# Mutating a minibinder against lumazine synthase

The target is 6,7-dimethyl-8-ribityllumazine synthase from Caulochytrium protostelioides, an enzyme of riboflavin biosynthesis, and the binder is a 63-residue miniprotein. The structures and effects on binding described here are a prediction model's estimates, presumably sensible but never measured.

Target sequence: MTYIPGAIAEAKSSVLDRIPKDTPIHIVRTRWNPEIVNALVSGCRAQLEKRGMTHVVETTVSGCFELPYAAKIAIEKKAAAVVAIGVLIKGSTPHFDYIADATTHGLMKVQLTAGAPVIFGVLTCNTKDQAEARAGIAPDSHNHGTDWADAALEQIALRY

Starting binder: RKIENLEAELKEEEDGIKVYFSYDADGDRYYGSLKYKGNLDEAYKIAKKIIPDITLEELKKLL

In silico complex, binder last:
């Protein structure tokens, strides 16, 4: 299989051009793990700007368990999409598994019941180094926040 | 109703000035941008969609 990078990028850009540039996009992010979460949020916000979006709102909550309610509130405030960003590192909290499960299902439920896309930007990692790599902090690593921005725009585009 | 920590960064482009702004309100951080092509009234209409409580004087100070 041969990749043609320019053709793929052009097709994706063509779809995204249908989105009004002043469409409000909300980022709801956790306060915990600020170095990693700040990097993910910065990557997400930078990618939205690169795509020409002119209206972004950032809401801070304590931890991942608080992300579903904040996403619901953002949608009630007319967010066209929400990117929910947080980091869970196994061993940093004694209840990692049930917080990850509750957060995942809570965000899906909000998306389907509140009527707007909710992008799952929650890292669940075994180590801090793994989370840093996914946040683009490590050398030559990719910031996954950029992917979440594009995912939000792709979901919004389904309406057009 | 209070806009706090309003910041702006200006970047020249081929057909105008791109204005990136951010501010705090009601516990949230807001980010927005507009392109200024020399028509203050047009820029103000766009700015009010993103920053409803912005005054014309505040916009002038950013430009």
């Amino acid at each position: 299989m041969t990749y043609i990078p320019g053709a793929i990028a052009e097709a994706k850009s063509s779809v995204l051009d249908r989105i009004p540039k002043d469409t409000p996009i909300h980022i709801v992010r956790t306060r915990w793990n600020p170095e990693i979460v700040n990097a993910l949020v910065s990557g997400c916000r930078a990618q939205l700007e690169k795509r020409g979006m002119t209206h972004v709102v950032e809401t801070t909550v304590s931890g991942c368990f608080e992300l579903p309610y904040a996403a619901k509130i953002a949608i009630e405030k007319k967010a066209a999409a929400v990117v929910a960003i947080g980091v869970l590192i196994k061993g940093s909290t004694p209840h990692f598994d049930y917080i990850a499960d509750a957060t995942t299902h809570g965000l899906m439920k909000v998306q389907l019941t509140a009527g707007a896309p909710v992008i799952f930007g929650v890292l669940t990692c075994n180590t801090k180094d793994q989370a840093e790599a996914r946040a683009g902090i490590a050398p030559d690593s990719h910031n996954h926040g950029t992917d979440w921005a594009d995912a939000a725009l792709e979901q919004i585009a389904l309406r057009y | 109703r209070k806009i706090e920590n309003l910041e702006a960064e200006l970047k020249e482009e081929e057909d105008g000035i791109k204005v990136y702004f951010s501010y705090d309100a009601d516990g949230d951080r807001y980010y927005g941008s507009l392109k200024y092509k020399g028509n203050l009234d047009e820029a103000y209409k766009i700015a009010k969609k993103i920053i409803p409580d912005i005054t014309l004087e505040e916009l002038k100070k950013l430009l």

The binder lays its third strand along the target strand that runs from H55 to T59. Three backbone pairings join them: binder R29 with target E58, binder Y31 with target V56, and binder S33 with target T54, in the adjoining loop.

Side chains fill in around this seam. Binder D28 rests against target V57 and T59 and hydrogen-bonds to the latter. Binder Y30 also lies on V57, while binder Y31 leans on target R45 and E58. From the second strand, binder Y20 touches and hydrogen-bonds to E49 on a target helix. From the first helix, binder I50 meets target H55.

Each mutant is built on and compared with the reference, meaning the best design so far. Mutations always refer to binder residues.

## I50->T

I50, in the binder's first helix, sets its branched hydrocarbon side chain against target H55. Replacing it with the smaller, polar threonine is predicted to strengthen binding, and the mutant becomes the reference.

T50 has no persistent contact with the target. Two hydrogen bonds also disappear, from binder Y20 to target E49 and from the binder S33 backbone to target T54. These losses do not explain a gain, though a polar residue may suit this edge of the interface better than a greasy one.

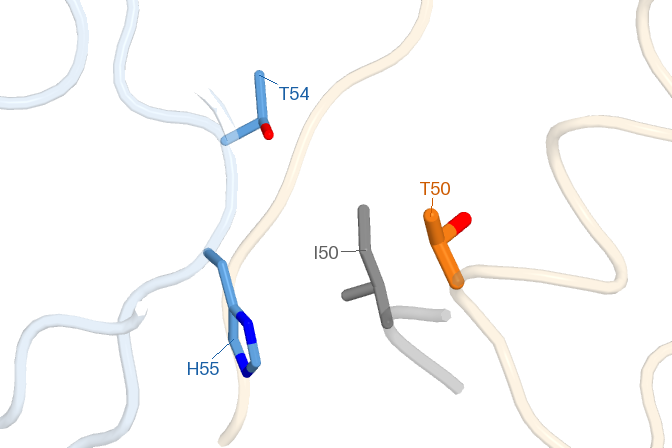
I50->T beside target T54 and H55, with the old side chain in gray, the new one in orange and target residues in blue. These views use one predicted model apiece and draw its polar contacts as dashes; the text follows the consensus of the predictions, so the two can differ.

## T50->K

The same position, where threonine holds no lasting contact, now receives a long, positively charged lysine. The mutant comes out ahead in the prediction, so K50 is carried forward.

The lysine only grazes target T54, which seems too little to account for the result. Lysine is more comfortable in a helix than the beta-branched threonine or isoleucine, so some of the benefit may lie in the binder's own fold.

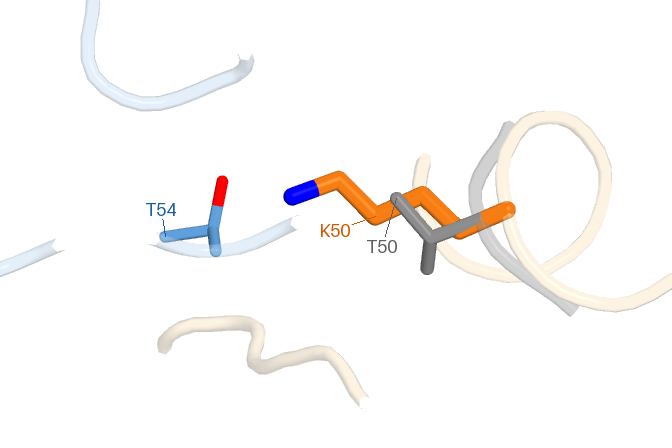
T50->K, shown with target T54.

## A25->K

A25 belongs to the binder's second strand and makes no regular contact with the target. With lysine here, predicted binding is essentially unchanged, and the reference keeps its alanine.

K25 finds no partner on the target either. The position apparently has room for a long, charged side chain but nothing to offer it.

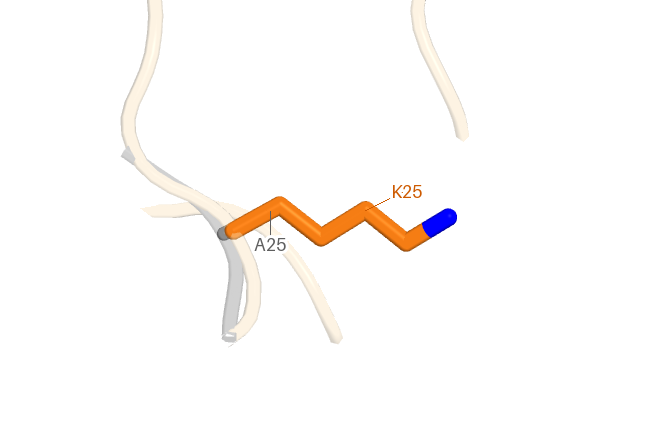
A25->K, with no target residue near enough to draw.

## E13->K

E13 lies in a binder loop, out of steady contact with the target, and lysine reverses its charge. This mutant falls far behind in the prediction and is dropped.

The model can no longer place the binder with confidence. Since no direct contact was at stake, the interface offers no explanation. The glutamate may support the loop or the binder's overall charge balance.

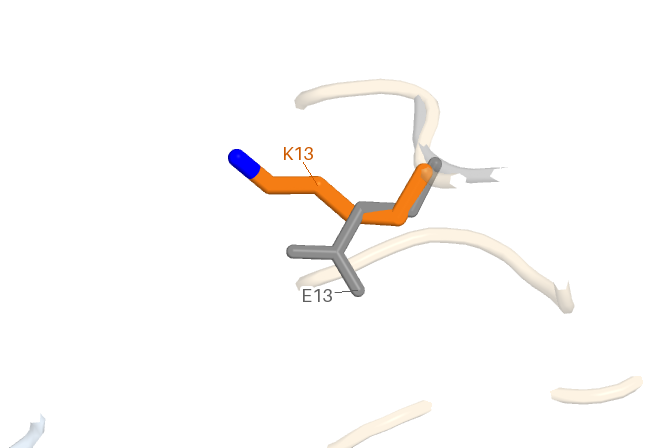
E13->K overlaid on the earlier design's pose, with no target residue close enough to show.

## E7->K + L10->H

Both residues are in the binder's first strand, and neither engages the target. One mutation reverses a charge, and the other swaps a hydrophobic side chain for a polar ring. Together they make a poorer predicted binder, so neither is kept.

K7 and H10 also stay clear of the target. Losing leucine could loosen the binder's internal packing, or the charge reversal could be unfavorable, but the pair cannot be separated here.

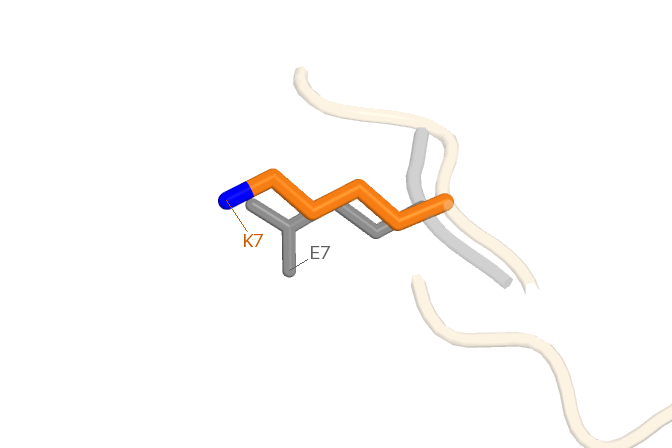
The E7->K site, with no target residue within drawing range.

## Y31->S

Y31 sits in the binder's third strand. In the current reference it lies against target R45, pairs its backbone with target V56 and hydrogen-bonds to target E58. Cutting it down to serine is predicted to weaken binding severely, and tyrosine stays.

No reliable pose emerges for the mutant. Serine retains a hydroxyl and could in principle make the same backbone bond, but it lacks the ring's surface and reach. The likely lesson is that the strand pairing needs support from a side chain that covers R45.

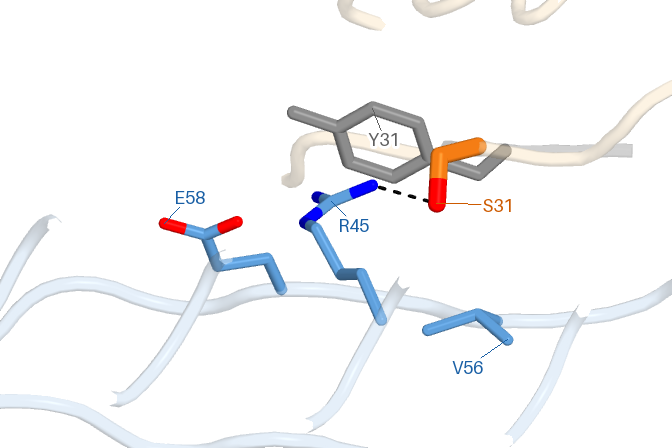
Y31->S among target R45, V56 and E58.

## K18->R + L34->F

K18, in the binder's second strand, and L34, in its third, both lack stable target contacts. The mutations preserve the positive charge of one and the hydrophobic character of the other. The double mutant is a better predicted binder and takes over as the reference.

R18 brushes target T54, while F34 makes no steady contact. Arginine may help at the rim of the site, or phenylalanine may firm up the binder behind its pairing strand. Neither is tested alone, so the credit belongs to the pair.

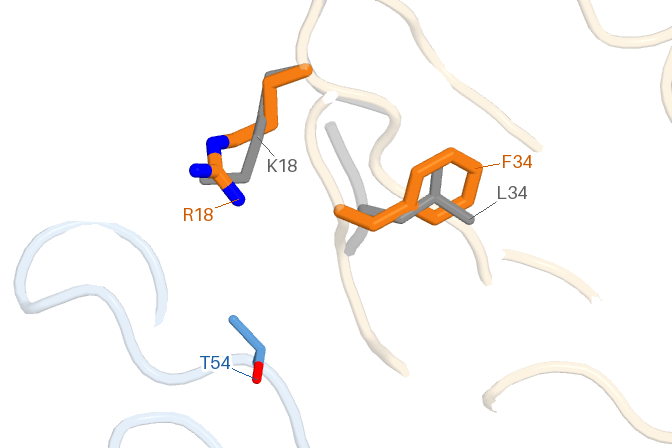
K18->R + L34->F, shown with target T54.

## A43->L

A43 is a small residue in the binder's first helix with no sustained target contact. Enlarging it to leucine puts the mutant behind in the prediction, and alanine is retained.

L43 does not engage the target either. Both amino acids favor helices, so size is the more plausible cause: leucine may crowd its neighbors within the binder.

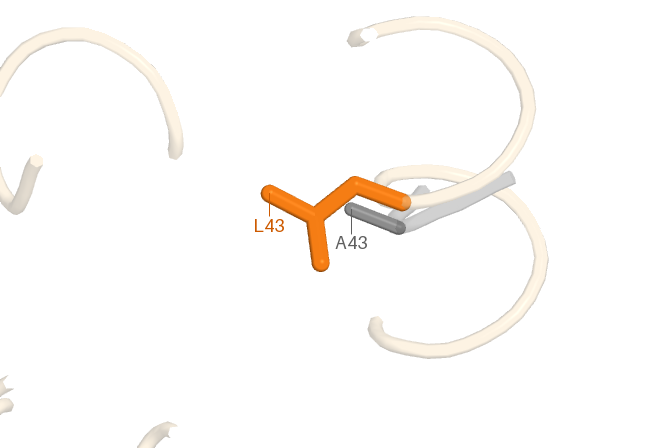
A43->L, with no target residue close enough to appear.

## K35->P

K35 lies in the binder's third strand, beyond the stretch that meets the target, and has no steady partner there. Proline in its place is predicted to strengthen binding, and this mutant is the new reference.

P35 adds no contact, so any benefit is presumably indirect. Proline restricts the backbone and removes an amide hydrogen, which often disrupts a strand. Outside the paired stretch, it may instead stiffen the chain in a useful shape.

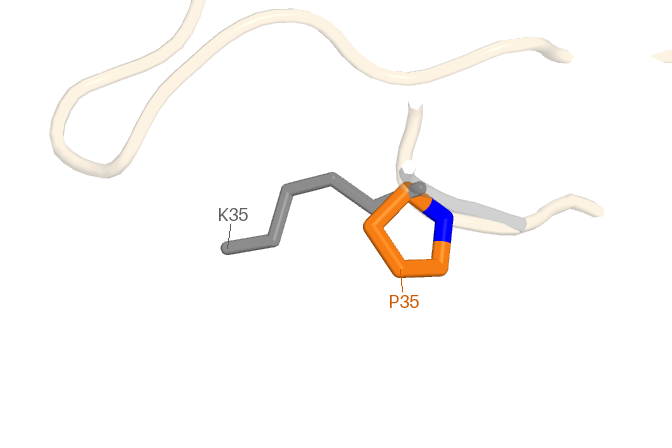
K35->P, with no target residue near enough to include.

## Y20->R + S33->D

Binder Y20 rests on target E49, and binder S33 now only skims target T54. The mutations put a positive charge at the first position and a negative one at the second. The prediction places this mutant far behind the reference, and both are discarded.

The binder has no dependable pose. Arginine near E49 looks like a possible salt bridge, but it gives up the broad tyrosine ring. Aspartate, meanwhile, is a poor strand former and is costly to shield from water. Either mutation, or both, could be responsible.

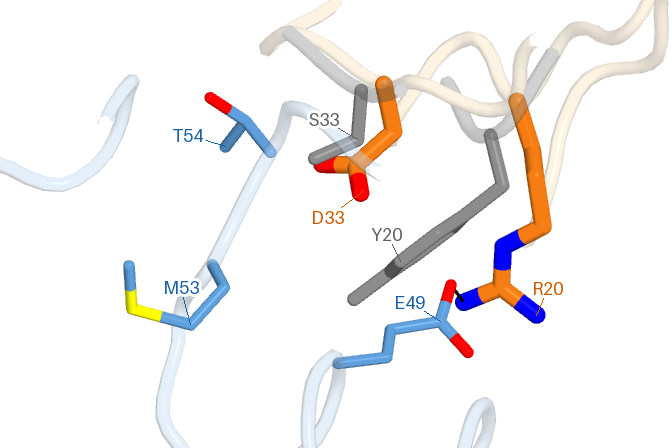
Y20->R + S33->D, with target E49, M53 and T54.

## Y31->W

In this reference, binder Y31 lies on target R45 and pairs its backbone with target V56. Tryptophan supplies a larger aromatic ring system. The result is a poorer predicted binder, so Y31 remains.

W31 preserves both interactions, adds packing against V56 and hydrogen-bonds to target E58. Elsewhere, however, binder D28 loses the salt bridge it makes with target K77 in the reference. The bulkier ring may shift the strand enough to cost more than it gains locally. Taken with the serine result, this suggests that the site wants an aromatic group of about tyrosine's size.

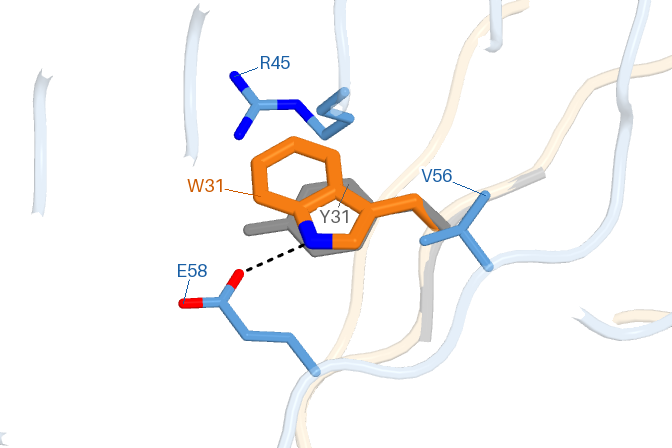
Y31->W alongside target R45, V56 and E58.

## D28->T

Binder D28, in the third strand, touches target V57, hydrogen-bonds to target T59 and forms the salt bridge with K77 on a target helix. Threonine is similar in size but uncharged. This substitution is predicted to weaken binding sharply and is not adopted.

T28 makes only glancing contact with target V57, E58 and T59, and both polar interactions are gone. A carboxylate can accept a hydrogen bond from T59 while pairing with the charge of K77, a double role that a hydroxyl cannot fill. It probably anchors this end of the seam.

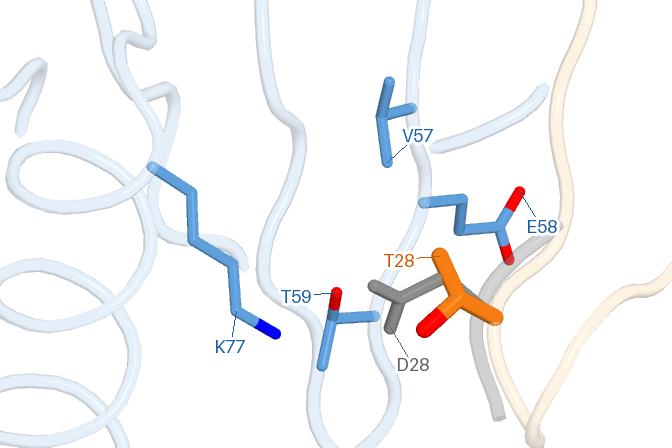
D28->T near target V57, E58, T59 and K77.

## A25->K + I46->K

Lysine returns at position 25, now with a second lysine replacing I46 in the binder's first helix. Neither original residue has a consistent target contact. The mutant comes out about level in the prediction, leaving the reference in place.

Neither lysine engages the target. As A25->K was also neutral on an earlier reference, the simplest reading is that both positions tolerate the added charge.

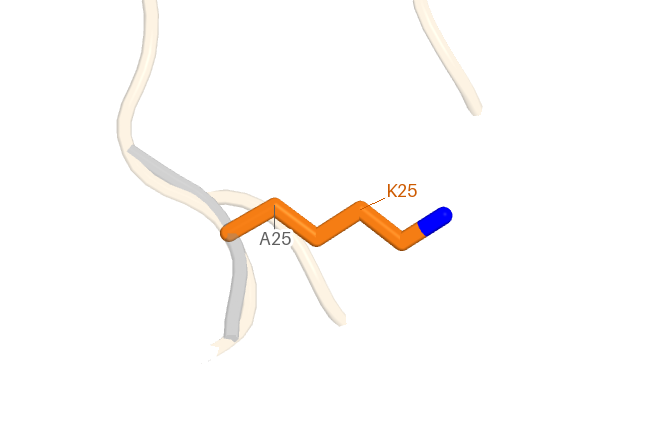
The A25->K site in the double mutant, with no target residue close enough to draw.

## L59->V

Binder L59 is in the second helix and has no steady target contact. Shortening it to valine makes no appreciable difference to predicted binding, and leucine is kept.

V59 likewise stays off the target. The interface seems insensitive to this modest hydrophobic swap.

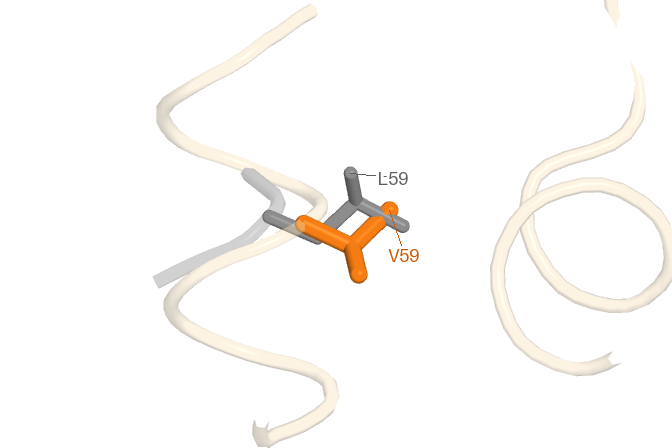
L59->V, with no target residue in drawing range.

## K50->E

Binder K50 lightly touches target T54, and glutamate reverses its charge. Predicted binding stays about the same, so the reference retains lysine.

E50 hydrogen-bonds to target H55, and binder Y31 gains packing against target V56, yet these additions bring no clear advantage. The sign of the charge seems to matter little here. What lysine and glutamate share is a flexible, polar side chain that suits a helix.

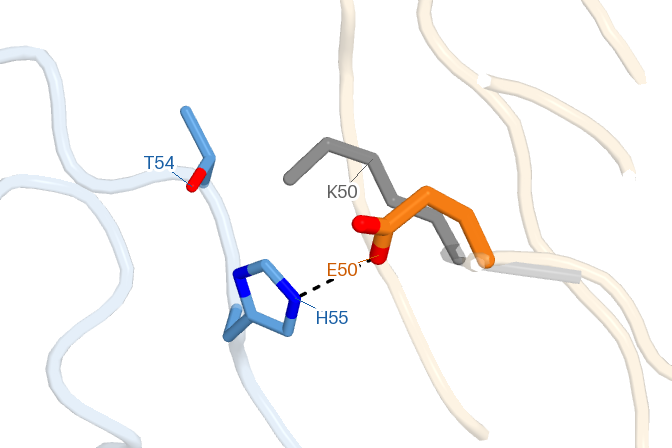
K50->E, shown with target T54 and H55.

## K50->P

Lysine, with its light touch on target T54, is this time replaced by proline. The mutant is a much poorer predicted binder and is set aside.

P50 has no lasting target contact, but neither did T50, so that alone is unlikely to be the cause. Proline cannot donate the backbone hydrogen bond that a helix needs, and it may distort the first helix next to the interface.

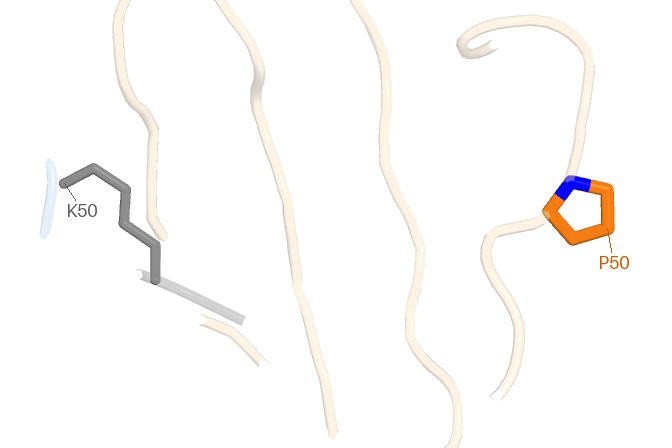
K50->P with the old binder overlaid on the new pose, and no target residue near enough to show.

## What the target wants from a binder

The best design is the reference reached with K35->P. It carries K18->R + L34->F + K35->P + I50->K and comes out far ahead of the start in the prediction, with a confidently modelled interface.

Final binder: RKIENLEAELKEEEDGIRVYFSYDADGDRYYGSFPYKGNLDEAYKIAKKKIPDITLEELKKLL

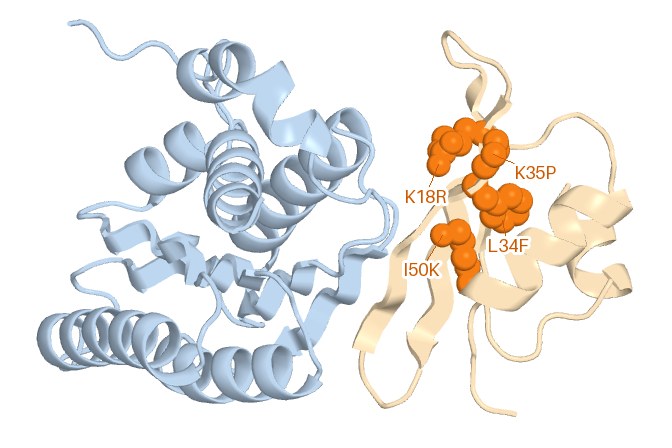
The final complex, with the target in pale blue, the binder in pale orange and side chains that differ from the start as orange spheres.

The predictions favor a binder strand paired with the target's strand, through backbone bonds from binder R29 to target E58 and from binder Y31 to target V56. At binder position 28 they favor aspartate, which touches target V57 and links to target T59 and K77. At position 31 they favor tyrosine against target R45, with tryptophan worse and serine far worse. Binder Y30 on target V57 and binder Y20 on target E49 complete the interface, although Y30 is never varied and Y20 changes only alongside S33.

The retained mutations all lie at the rim or away from the target, and they may act largely through the binder's own shape. Position 50 does best with a polar, helix-compatible residue of either charge. Proline is favored at 35, and R18 and F34 are favored as a pair.

The predictions argue against removing the carboxylate at 28, resizing the ring at 31, placing proline at 50 or combining Y20->R + S33->D. They also disfavor E13->K, A43->L and E7->K + L10->H, even though those positions make no steady contact with the target.